# Nanobody variants against a transcriptional regulator

Target, a transcriptional regulator (possibly a single domain): MRMTIGERIKIMRESERLTSLPDTAKMLGLNRDALWRYESGKTIPNAEVIEQILNNPRFEKYALWFMTGKIAPESGQIAPALAHYGQEPTDLPPSERKIG

Starting nanobody, numbered sequentially like the target: EVQLVESGGGLVQPGGSLTLSCAASGFEVRSILMAWYRQAPGKKRELVAGILGDKLKIYMDSVKGRFTISRDNAKNSVYLQMNSLRAEDTAVYYCAALAMIGGELPYYWGQGTLVTVSS

Predicted complex (target, then binder):
């Protein structure tokens, strides 16, 4: 998957229902304009910035997904709720996919 | 060419300790994530520990407080200190690295090192 780093940051933020970029940037210790530029792809964050984002308690559970696209629930590593969300999340909830 | 070589596996009694090492070599590859995975007989490979940069560390719940991941950038190496070992820790342990190169996230695996915890 060729999802950009900025798109992954946005997915984590939206999955945590953090709708305010200024408030989210403050929470992450980032300048507001920098967060917007990362999410829009105008600036690619370096490894230090990525670590700073993923070290936050709201996002550390997504670190493996962010880096690899894989999860490890037994290690507390999960995907954000909106990861792959374009797959019609309201039409067929996961529990109903077993009907058949 | 990037290569990962694990070492330090062996036979140890319950309650014992081992240090696993993973030496990285090859092209200058910037690794954002270094991780240890393990695969026990008859089970799927699972994440044991991960380190992102110098400070973010991830552990599976069953090894927290017993295992410590660390990285030595000067030696281009990652370590897994395993204390208070239990029979269920018996597995082949694999080192993995994920680097960011040109917007791509290439992934590298080692050959594995066997850890056996037995009386």
């Amino acid at each position: 998957m060729r999802m950009t780093i900025g798109e992954r940051i946005k997915i984590m933020r939206e999955s945590e229902r953090l709708t305010s970029l200024p408030d989210t940037a403050k929470m992450l210790g980032l300048n507001r304009d920098a967060l917007w530029r990362y999410e829009s792809g105008k600036t690619i964050p370096n490894a230090e910035v990525i670590e700073q984002i993923l070290n936050n308690p709201r996002f550390e559970k997504y670190a493996l997904w962010f880096m690899t696209g894989k999860i490890a629930p037994e290690s507390g590593q999960i995907a954000p709720a909106l990861a792959h969300y374009g797959q019609e999340p309201t039409d067929l909830p996961p529990s109903e996919r077993k009907i058949g | 060419e990037v290569q990962l070589v694990e070492s330090g596996g062996g036979l140890v009694q319950p309650g014992g300790s081992l240090t696993l090492s993973c030496a990285a070599s090859g092209f200058e590859v910037r690794s954002i994530l270094m991780a240890w995975y393990r695969q026990a007989p008859g089970k799927k490979r699972e994440l044991v520990a991960g380190i992102l940069g110098d400070k973010l560390k991830i552990y599976m719940d069953s090894v927290k407080g017993r295992f410590t991941i660390s990285r030595d950038n000067a030696k281009n190496s990652v370590y897994l200190q395993m204390n208070s070992l239990r029979a269920e820790d018996t597995a082949v342990y694999y080192c993995a690295a994920l680097a960011m190169i040109g917007g791509e996230l290439p992934y590298y695996w080692g050959q594995g090192t066997l850890v056996t915890v037995s009386s």

All structures and binding outcomes below came from computation, not measurement.

## 1. I32M, L33K, L52N, K55H

In the starting binder, I32 had no steady contact and its CDR1 neighbour L33 rested on target M67. In CDR2, L52 touched target E51 and M67, and K55 shared a backbone hydrogen bond with target E51.

Think of these edits as a predicted downgrade to binding. No reliable pose emerged, and the start remained the incumbent. Polar replacements for the leucines may have suited the hydrophobic target M67 poorly.

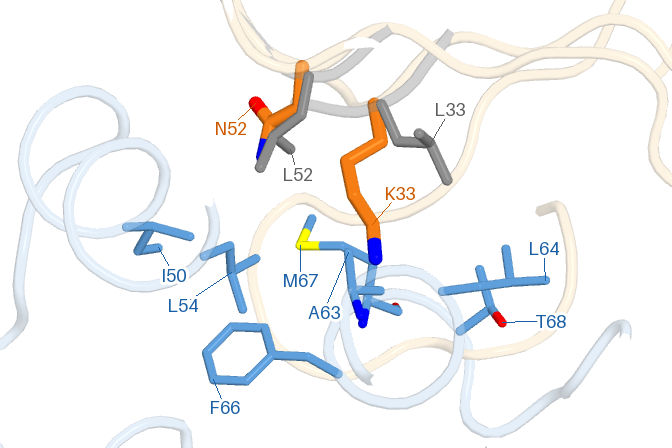
L52N and L33K overlaid on the earlier pose near target L54, L64 and M67, with old side chains gray, new ones orange and target residues blue. Here and below, any dashes link polar atoms that lie close in one sampled model; a bond that most other predictions lack is treated as absent in the text.

## 2. I58Y, L98Y, M100L, Y107E

Binder I58 in CDR2 lay against target Q77. In CDR3, L98 touched target T68, M100 grazed target I50, and Y107 brushed target T68 and K70.

With these edits made, predicted binding was far better, and the variant became the incumbent. The pose shifted. Y58 and Y98 kept their predecessors' partners, L100 settled against target N46, A47 and I50, and E107 had no steady contact. Binder R30 gained a salt bridge to target E51 and I32 reached target A47 and I50, while CDR2 lost contacts with target E51, L54 and M67. Better burial of target I50 plausibly helped, though no edit was isolated.

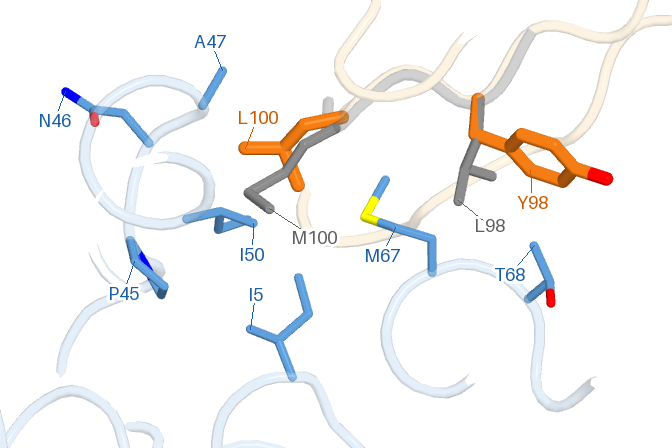
M100L and L98Y near target N46, A47, I50 and T68, with the old binder overlaid on the new pose.

## 3. I32L, Y58M, Y59A, L105Y

Binder I32 touched target A47, I50 and M67, and L105 in CDR3 touched target I5 and M67. Y58 met target Q77, and Y59 shared a backbone hydrogen bond with target S75.

Edited this way, the binder was expected to bind far less strongly, and the incumbent stayed. The variant could not be placed reliably. Reshaping two hydrophobic side chains around target M67 may have spoiled their fit.

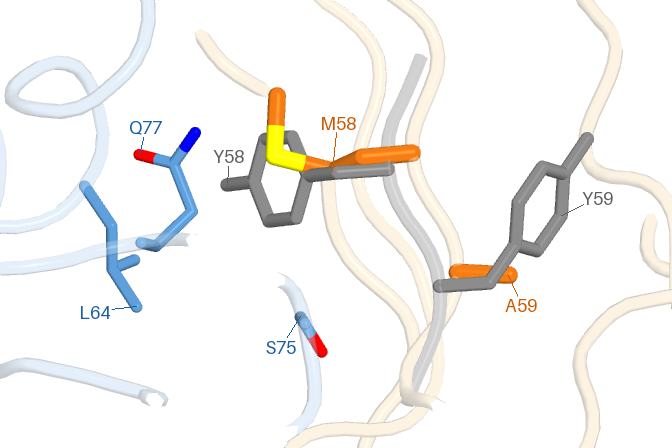
Y58M and Y59A overlaid on the earlier pose near target L64, S75 and Q77.

## 4. Y58Q, G103I

Binder Y58 leaned on target Q77, while G103 in CDR3 only skimmed target I5 and I44.

The call for this pair was that predicted binding fell sharply, with no dependable pose. The incumbent was kept. A branched residue in place of glycine could have strained the loop, but this variant could not separate the two edits.

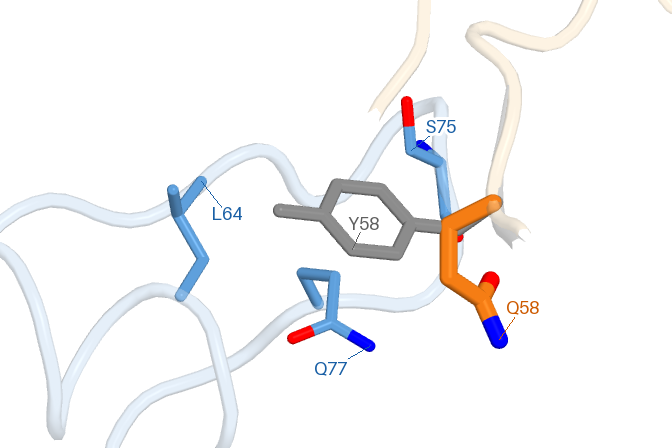
Y58Q overlaid on the earlier pose beside target L64, S75 and Q77.

## 5. I32L, Y59G

Binder I32 sat among target A47, I50 and M67, and Y59 had its backbone hydrogen bond with target S75.

On this prediction, the edits made binding far weaker, and neither was kept. The pose was uncertain. Leucine's different branching might have fitted poorly, or glycine might have loosened the strand facing target S75.

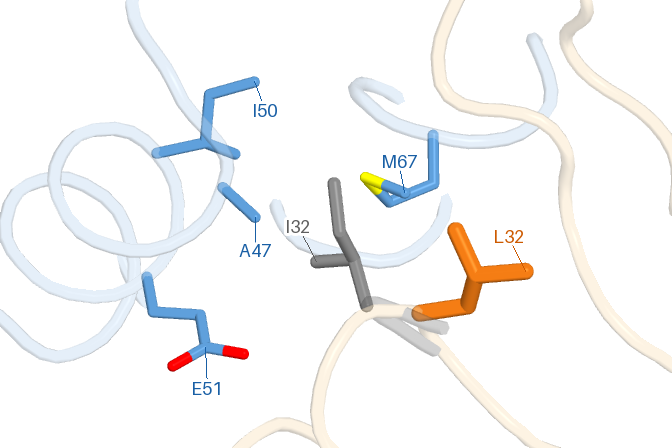
I32L overlaid on the earlier pose among target A47, I50, E51 and M67.

## 6. I32V, Y98T

Binder I32 contacted target A47, I50 and M67, and Y98 rested on target T68.

Under these edits, modelled binding was better, and the variant became the incumbent. V32 had no steady contact, but T98 touched both target M67 and T68. Binder E107 gained a salt bridge to target K70, while R30 lost its bridge to target E51. Binder D54 gained a backbone hydrogen bond with that glutamate, bringing like charges close. The smaller side chains may have let the loops settle more comfortably.

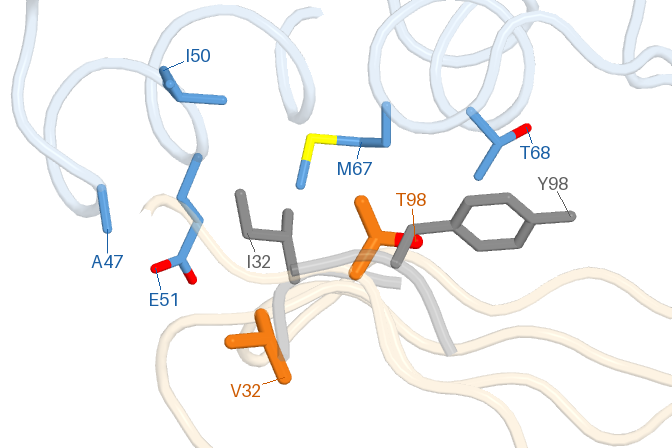
I32V and Y98T with target A47, I50, E51, M67 and T68.

## 7. T98L, G103S, L105F, E107Y

In CDR3, T98 touched target M67 and T68, G103 grazed target I5 and I44, L105 met target I5 and M67, and E107 paired with target K70.

This set amounted to a large predicted downgrade and was dropped. L98 and S103 kept the same partners, and F105 added target I50 and F66, but Y107 only brushed target T68 and K70. Binder L33, L47 and D54 lost contacts with target L64, A72 and E51, respectively. These losses and the missing salt bridge may have outweighed the added packing.

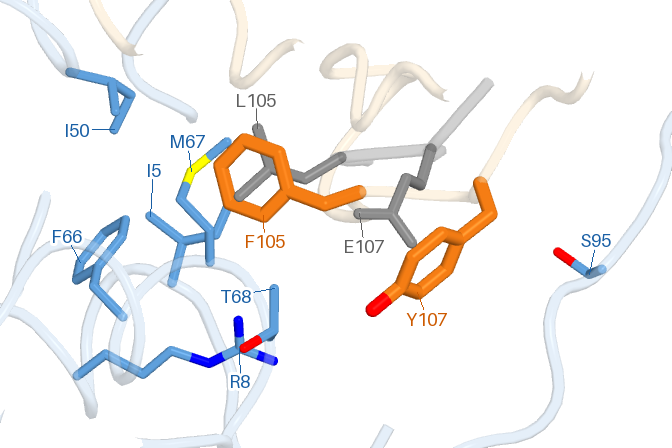
L105F and E107Y with target I5, I50, F66, M67 and T68.

## 8. L56M

Binder L56 in CDR2 lay against target E60.

With L56M made, binding was expected to be poorer, so leucine stayed. M56 reached target A63 as well as E60, and binder D54 no longer sat near the like charge of target E51. These apparently favorable changes did not explain the result.

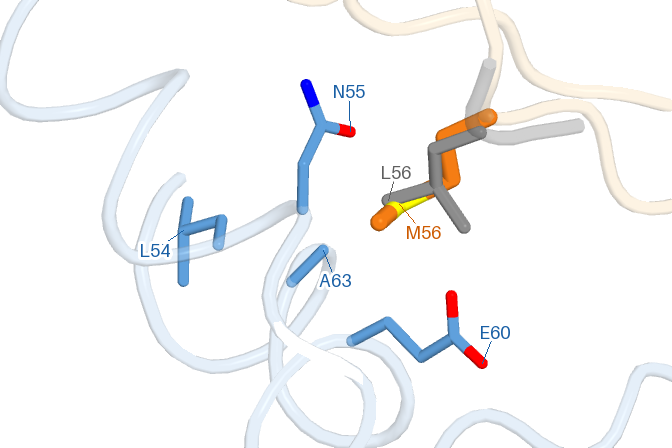
L56M with target L54, N55, E60 and A63.

## 9. G53K, T98I

Binder G53 in CDR2 lightly touched target E51 and N55, and T98 sat on target M67 and T68.

So edited, the binder was predicted to bind much less strongly, and the incumbent stood. No trustworthy pose was found. Lysine may have lacked room at 53, or isoleucine may have crowded the threonine site.

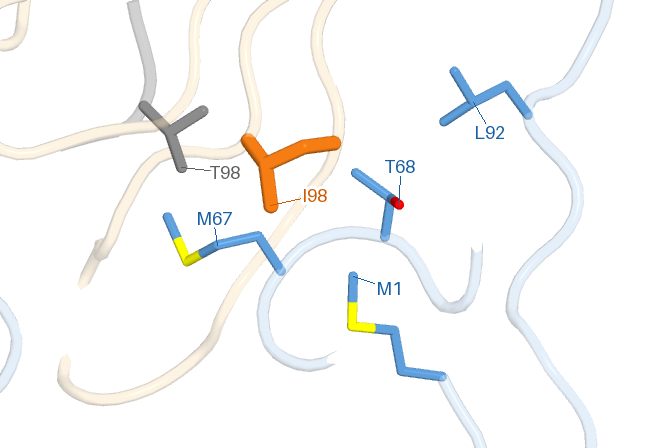
T98I with target M67 and T68.

## 10. L33F

Binder L33 nestled against target L64 and M67.

The call for L33F was a steep drop in computed binding, and leucine was retained. F33 added target T68 and framework Y37 reached target K70, but binder L47 left target A72 and L56 left target E60. The larger ring probably disturbed the seating of the surrounding interface.

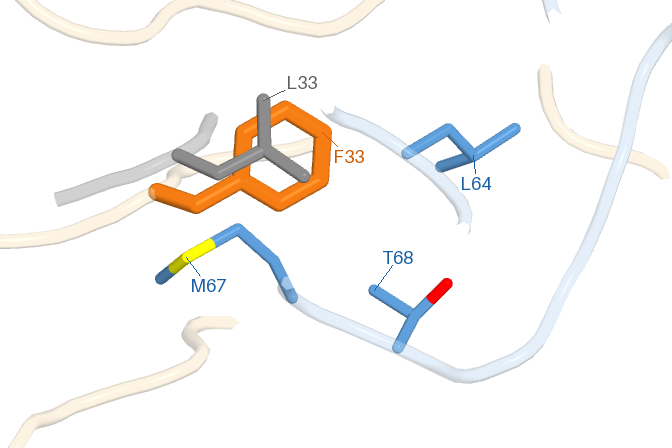
L33F with target L64, M67 and T68.

## 11. L100Y

Binder L100 covered target N46, A47 and I50.

On this prediction, L100Y made binding weaker, and it was not carried forward. Y100 kept those partners, added target I5 and P45, and hydrogen-bonded to the latter's backbone. The richer contacts did not account for the decline, although accommodating a rigid ring may have carried a cost.

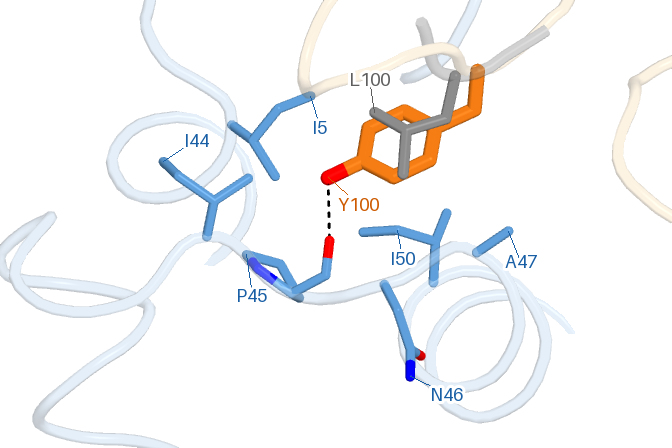
L100Y with target I5, P45, N46, A47 and I50.

## 12. S31I, T98Y, L105Y, E107D

Binder S31 in CDR1 grazed target A47. T98 touched target M67 and T68, L105 touched target I5 and M67, and E107 bridged to target K70.

Under these edits, predicted binding was far worse, with no reliable pose, and the incumbent held. Two tyrosines could have crowded target M67, and the shorter aspartate might have fallen short of target K70.

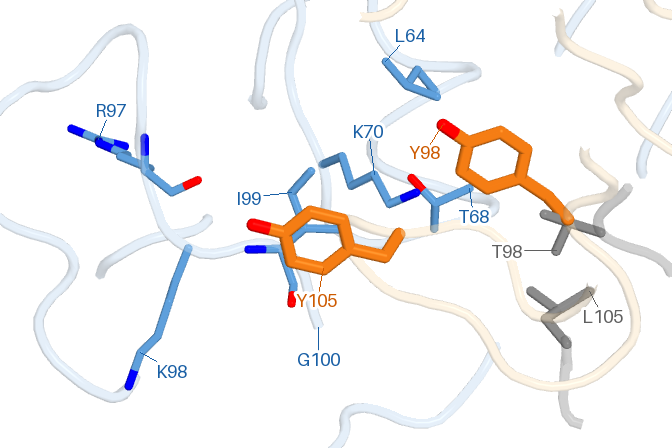
L105Y and T98Y overlaid on the earlier pose, with target L64, T68 and K70.

## 13. D54G, L56G, Y59P, L100M

Binder D54 and Y59 had backbone hydrogen bonds with target E51 and S75, respectively. L56 met target E60, and L100 met target N46, A47 and I50.

Think of this set as a major downgrade to modelled binding. It gave no dependable pose and was set aside. Two glycines and a proline might have disrupted the shape of CDR2, though L100M could also have contributed.

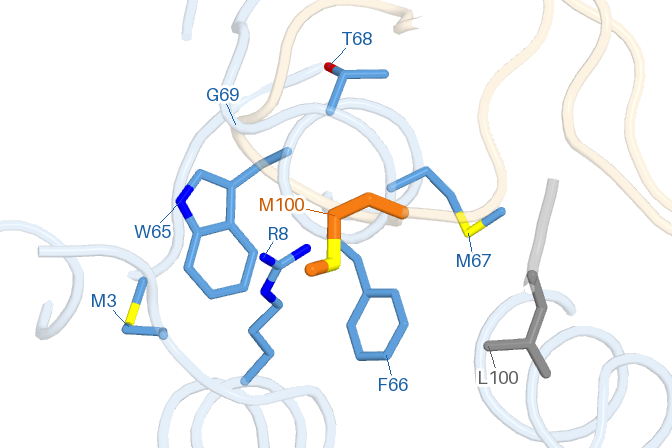
L100M overlaid on the earlier pose, with target R8, F66, M67 and T68.

## 14. G103P

Binder G103 made only glancing contact with target I5 and I44.

With G103P made, binding was expected to be much poorer, so glycine stayed. P103 skimmed the same residues plus target M3 and T4, without firm packing. The loop probably needed a backbone shape or flexibility that proline could not supply.

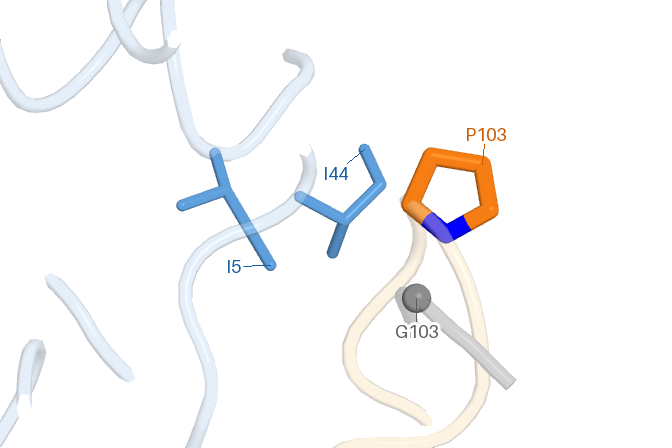
G103P with target I5 and I44.

## 15. S31P

Binder S31 scarcely reached target A47.

Carrying S31P, the binder was predicted to bind more strongly, and it became the incumbent. P31 had no steady contact, but V32 gained target A47 and M67, and L52 regained target M67. Binder L33 lost target L64, and D54 lost both its hydrogen bond and its like-charge proximity to target E51. Proline may have acted indirectly, holding CDR1 in a shape that presented V32 to the target.

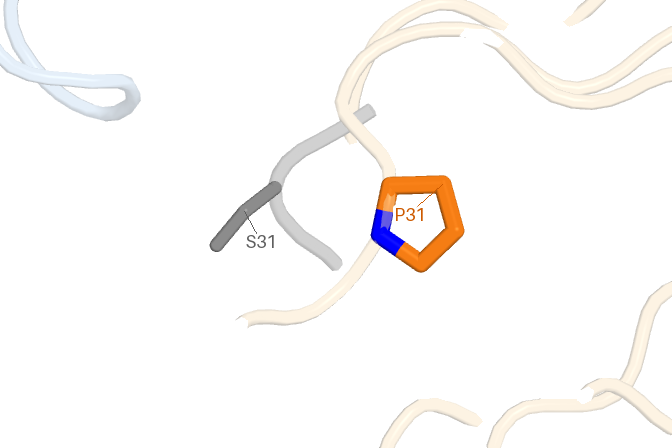
S31P with the old binder overlaid on the new pose and no target residue near enough to draw.

## 16. R30K, V32F, K55R, T98L

In the incumbent, R30 formed a salt bridge with target E51, and V32 touched target A47, E51 and M67. K55 brushed target N55, and T98 rested on target M67.

The call here was that predicted binding went far down, and nothing was kept. The pose was unresolved. Extra bulk at 32 and 98, both facing target M67, seemed a likelier cause than the charge-preserving swaps.

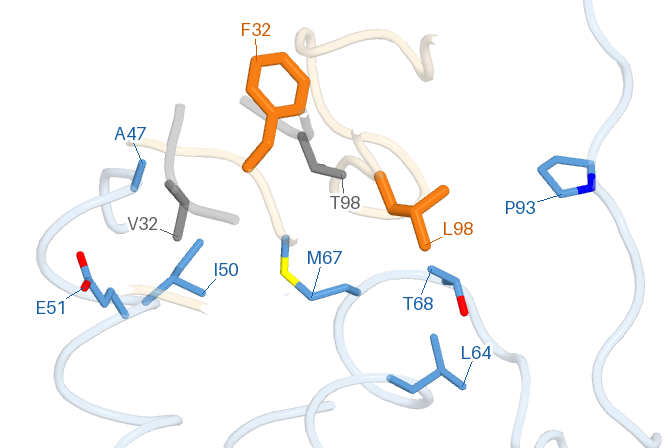
T98L and V32F with target A47, I50, E51, M67 and T68.

## 17. Y58Q

Binder Y58 lay alongside target Q77.

On this prediction, Y58Q left binding about the same, and the incumbent stayed. Q58 still touched target Q77. In the framework, M60 gained target E74, while Y37 lost a hydrogen bond to target K70. The ring appeared dispensable, which cast suspicion on G103I in variant 4, albeit in a different background.

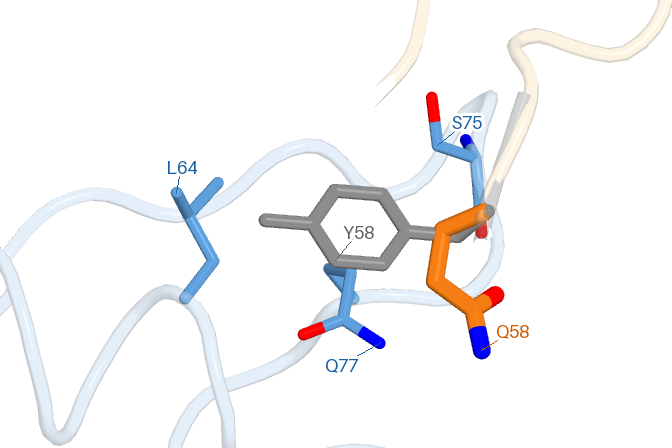
Y58Q with target L64, S75 and Q77.

## 18. R30K, Y58N

Binder R30 paired with target E51, and Y58 touched target Q77.

Under these edits, computed binding was essentially unaffected, and neither was adopted. K30 had no steady contact, while N58 kept target Q77 and hydrogen-bonded to the backbone of target S75. The framework contacts changed as in variant 17. Either the salt bridge contributed little or the new contacts offset its loss.

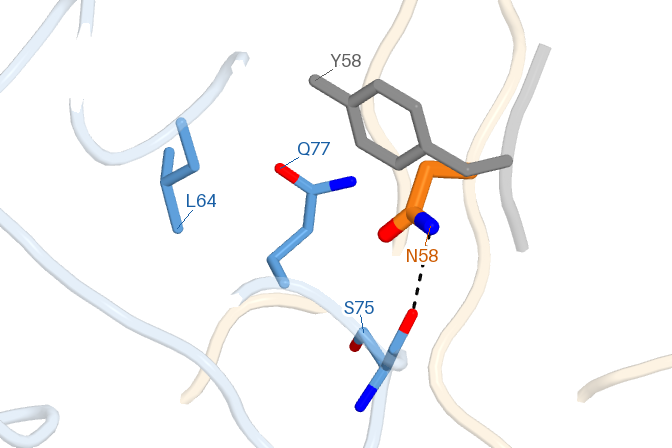
Y58N with target L64, S75 and Q77.

## 19. K55R

Binder K55 only just reached target N55.

K55R was a roughly neutral edit for predicted binding, and lysine stayed. R55 touched target N55 just as lightly, suggesting a peripheral site where either positive side chain served.

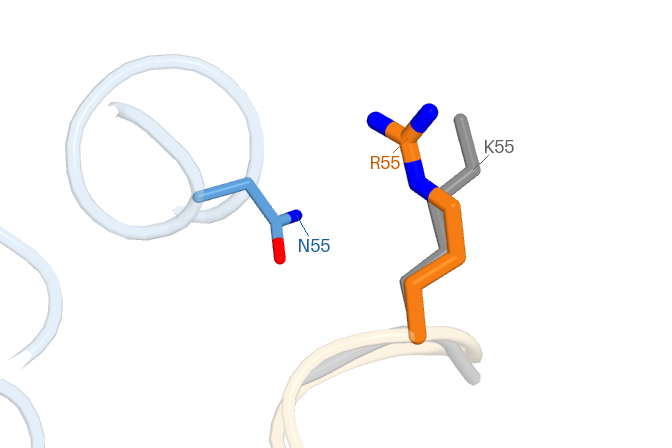
K55R with target N55.

## The final incumbent and what the predictions favored

The best design overall was variant 15: EVQLVESGGGLVQPGGSLTLSCAASGFEVRPVLMAWYRQAPGKKRELVAGILGDKLKYYMDSVKGRFTISRDNAKNSVYLQMNSLRAEDTAVYYCAATALIGGELPEYWGQGTLVTVSS

It carried S31P, I32V, I58Y, L98T, M100L and Y107E. Its interface was confidently modelled, and its predicted binding ranked far above the start's.

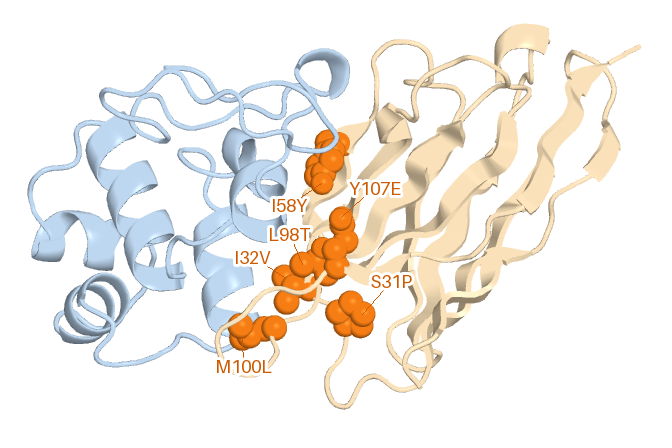
The final complex, with the target pale blue, the binder pale orange and side chains that differ from the start as orange spheres.

The predictions favored modestly sized, mostly hydrophobic side chains around target M67: binder V32, L33, L52, T98 and L105, the last also reaching target I5 and F66. Leucine was preferred to tyrosine at 100, against target N46 and I50, and to methionine at 56, against target E60. Proline at 31 and glycine at 103 were favored, probably for loop shape.

Around this core, binder E107 and Y37 engaged target K70 and R30 paired with target E51, although neither salt bridge was tested alone. Framework L47 rested on target A72, and M60 and D61 made backbone hydrogen bonds with target S75 and E74. Binder position 58 accepted tyrosine or an amide side chain, and 55 took lysine or arginine.

The clearest things to avoid in the binder were phenylalanine at 33 and proline at 103. Bulk at 32, 98 and 105 also looked unfavorable, though only in combined edits. In these predictions, the target favored a compact fit around its M67 over larger side chains that merely touched more residues.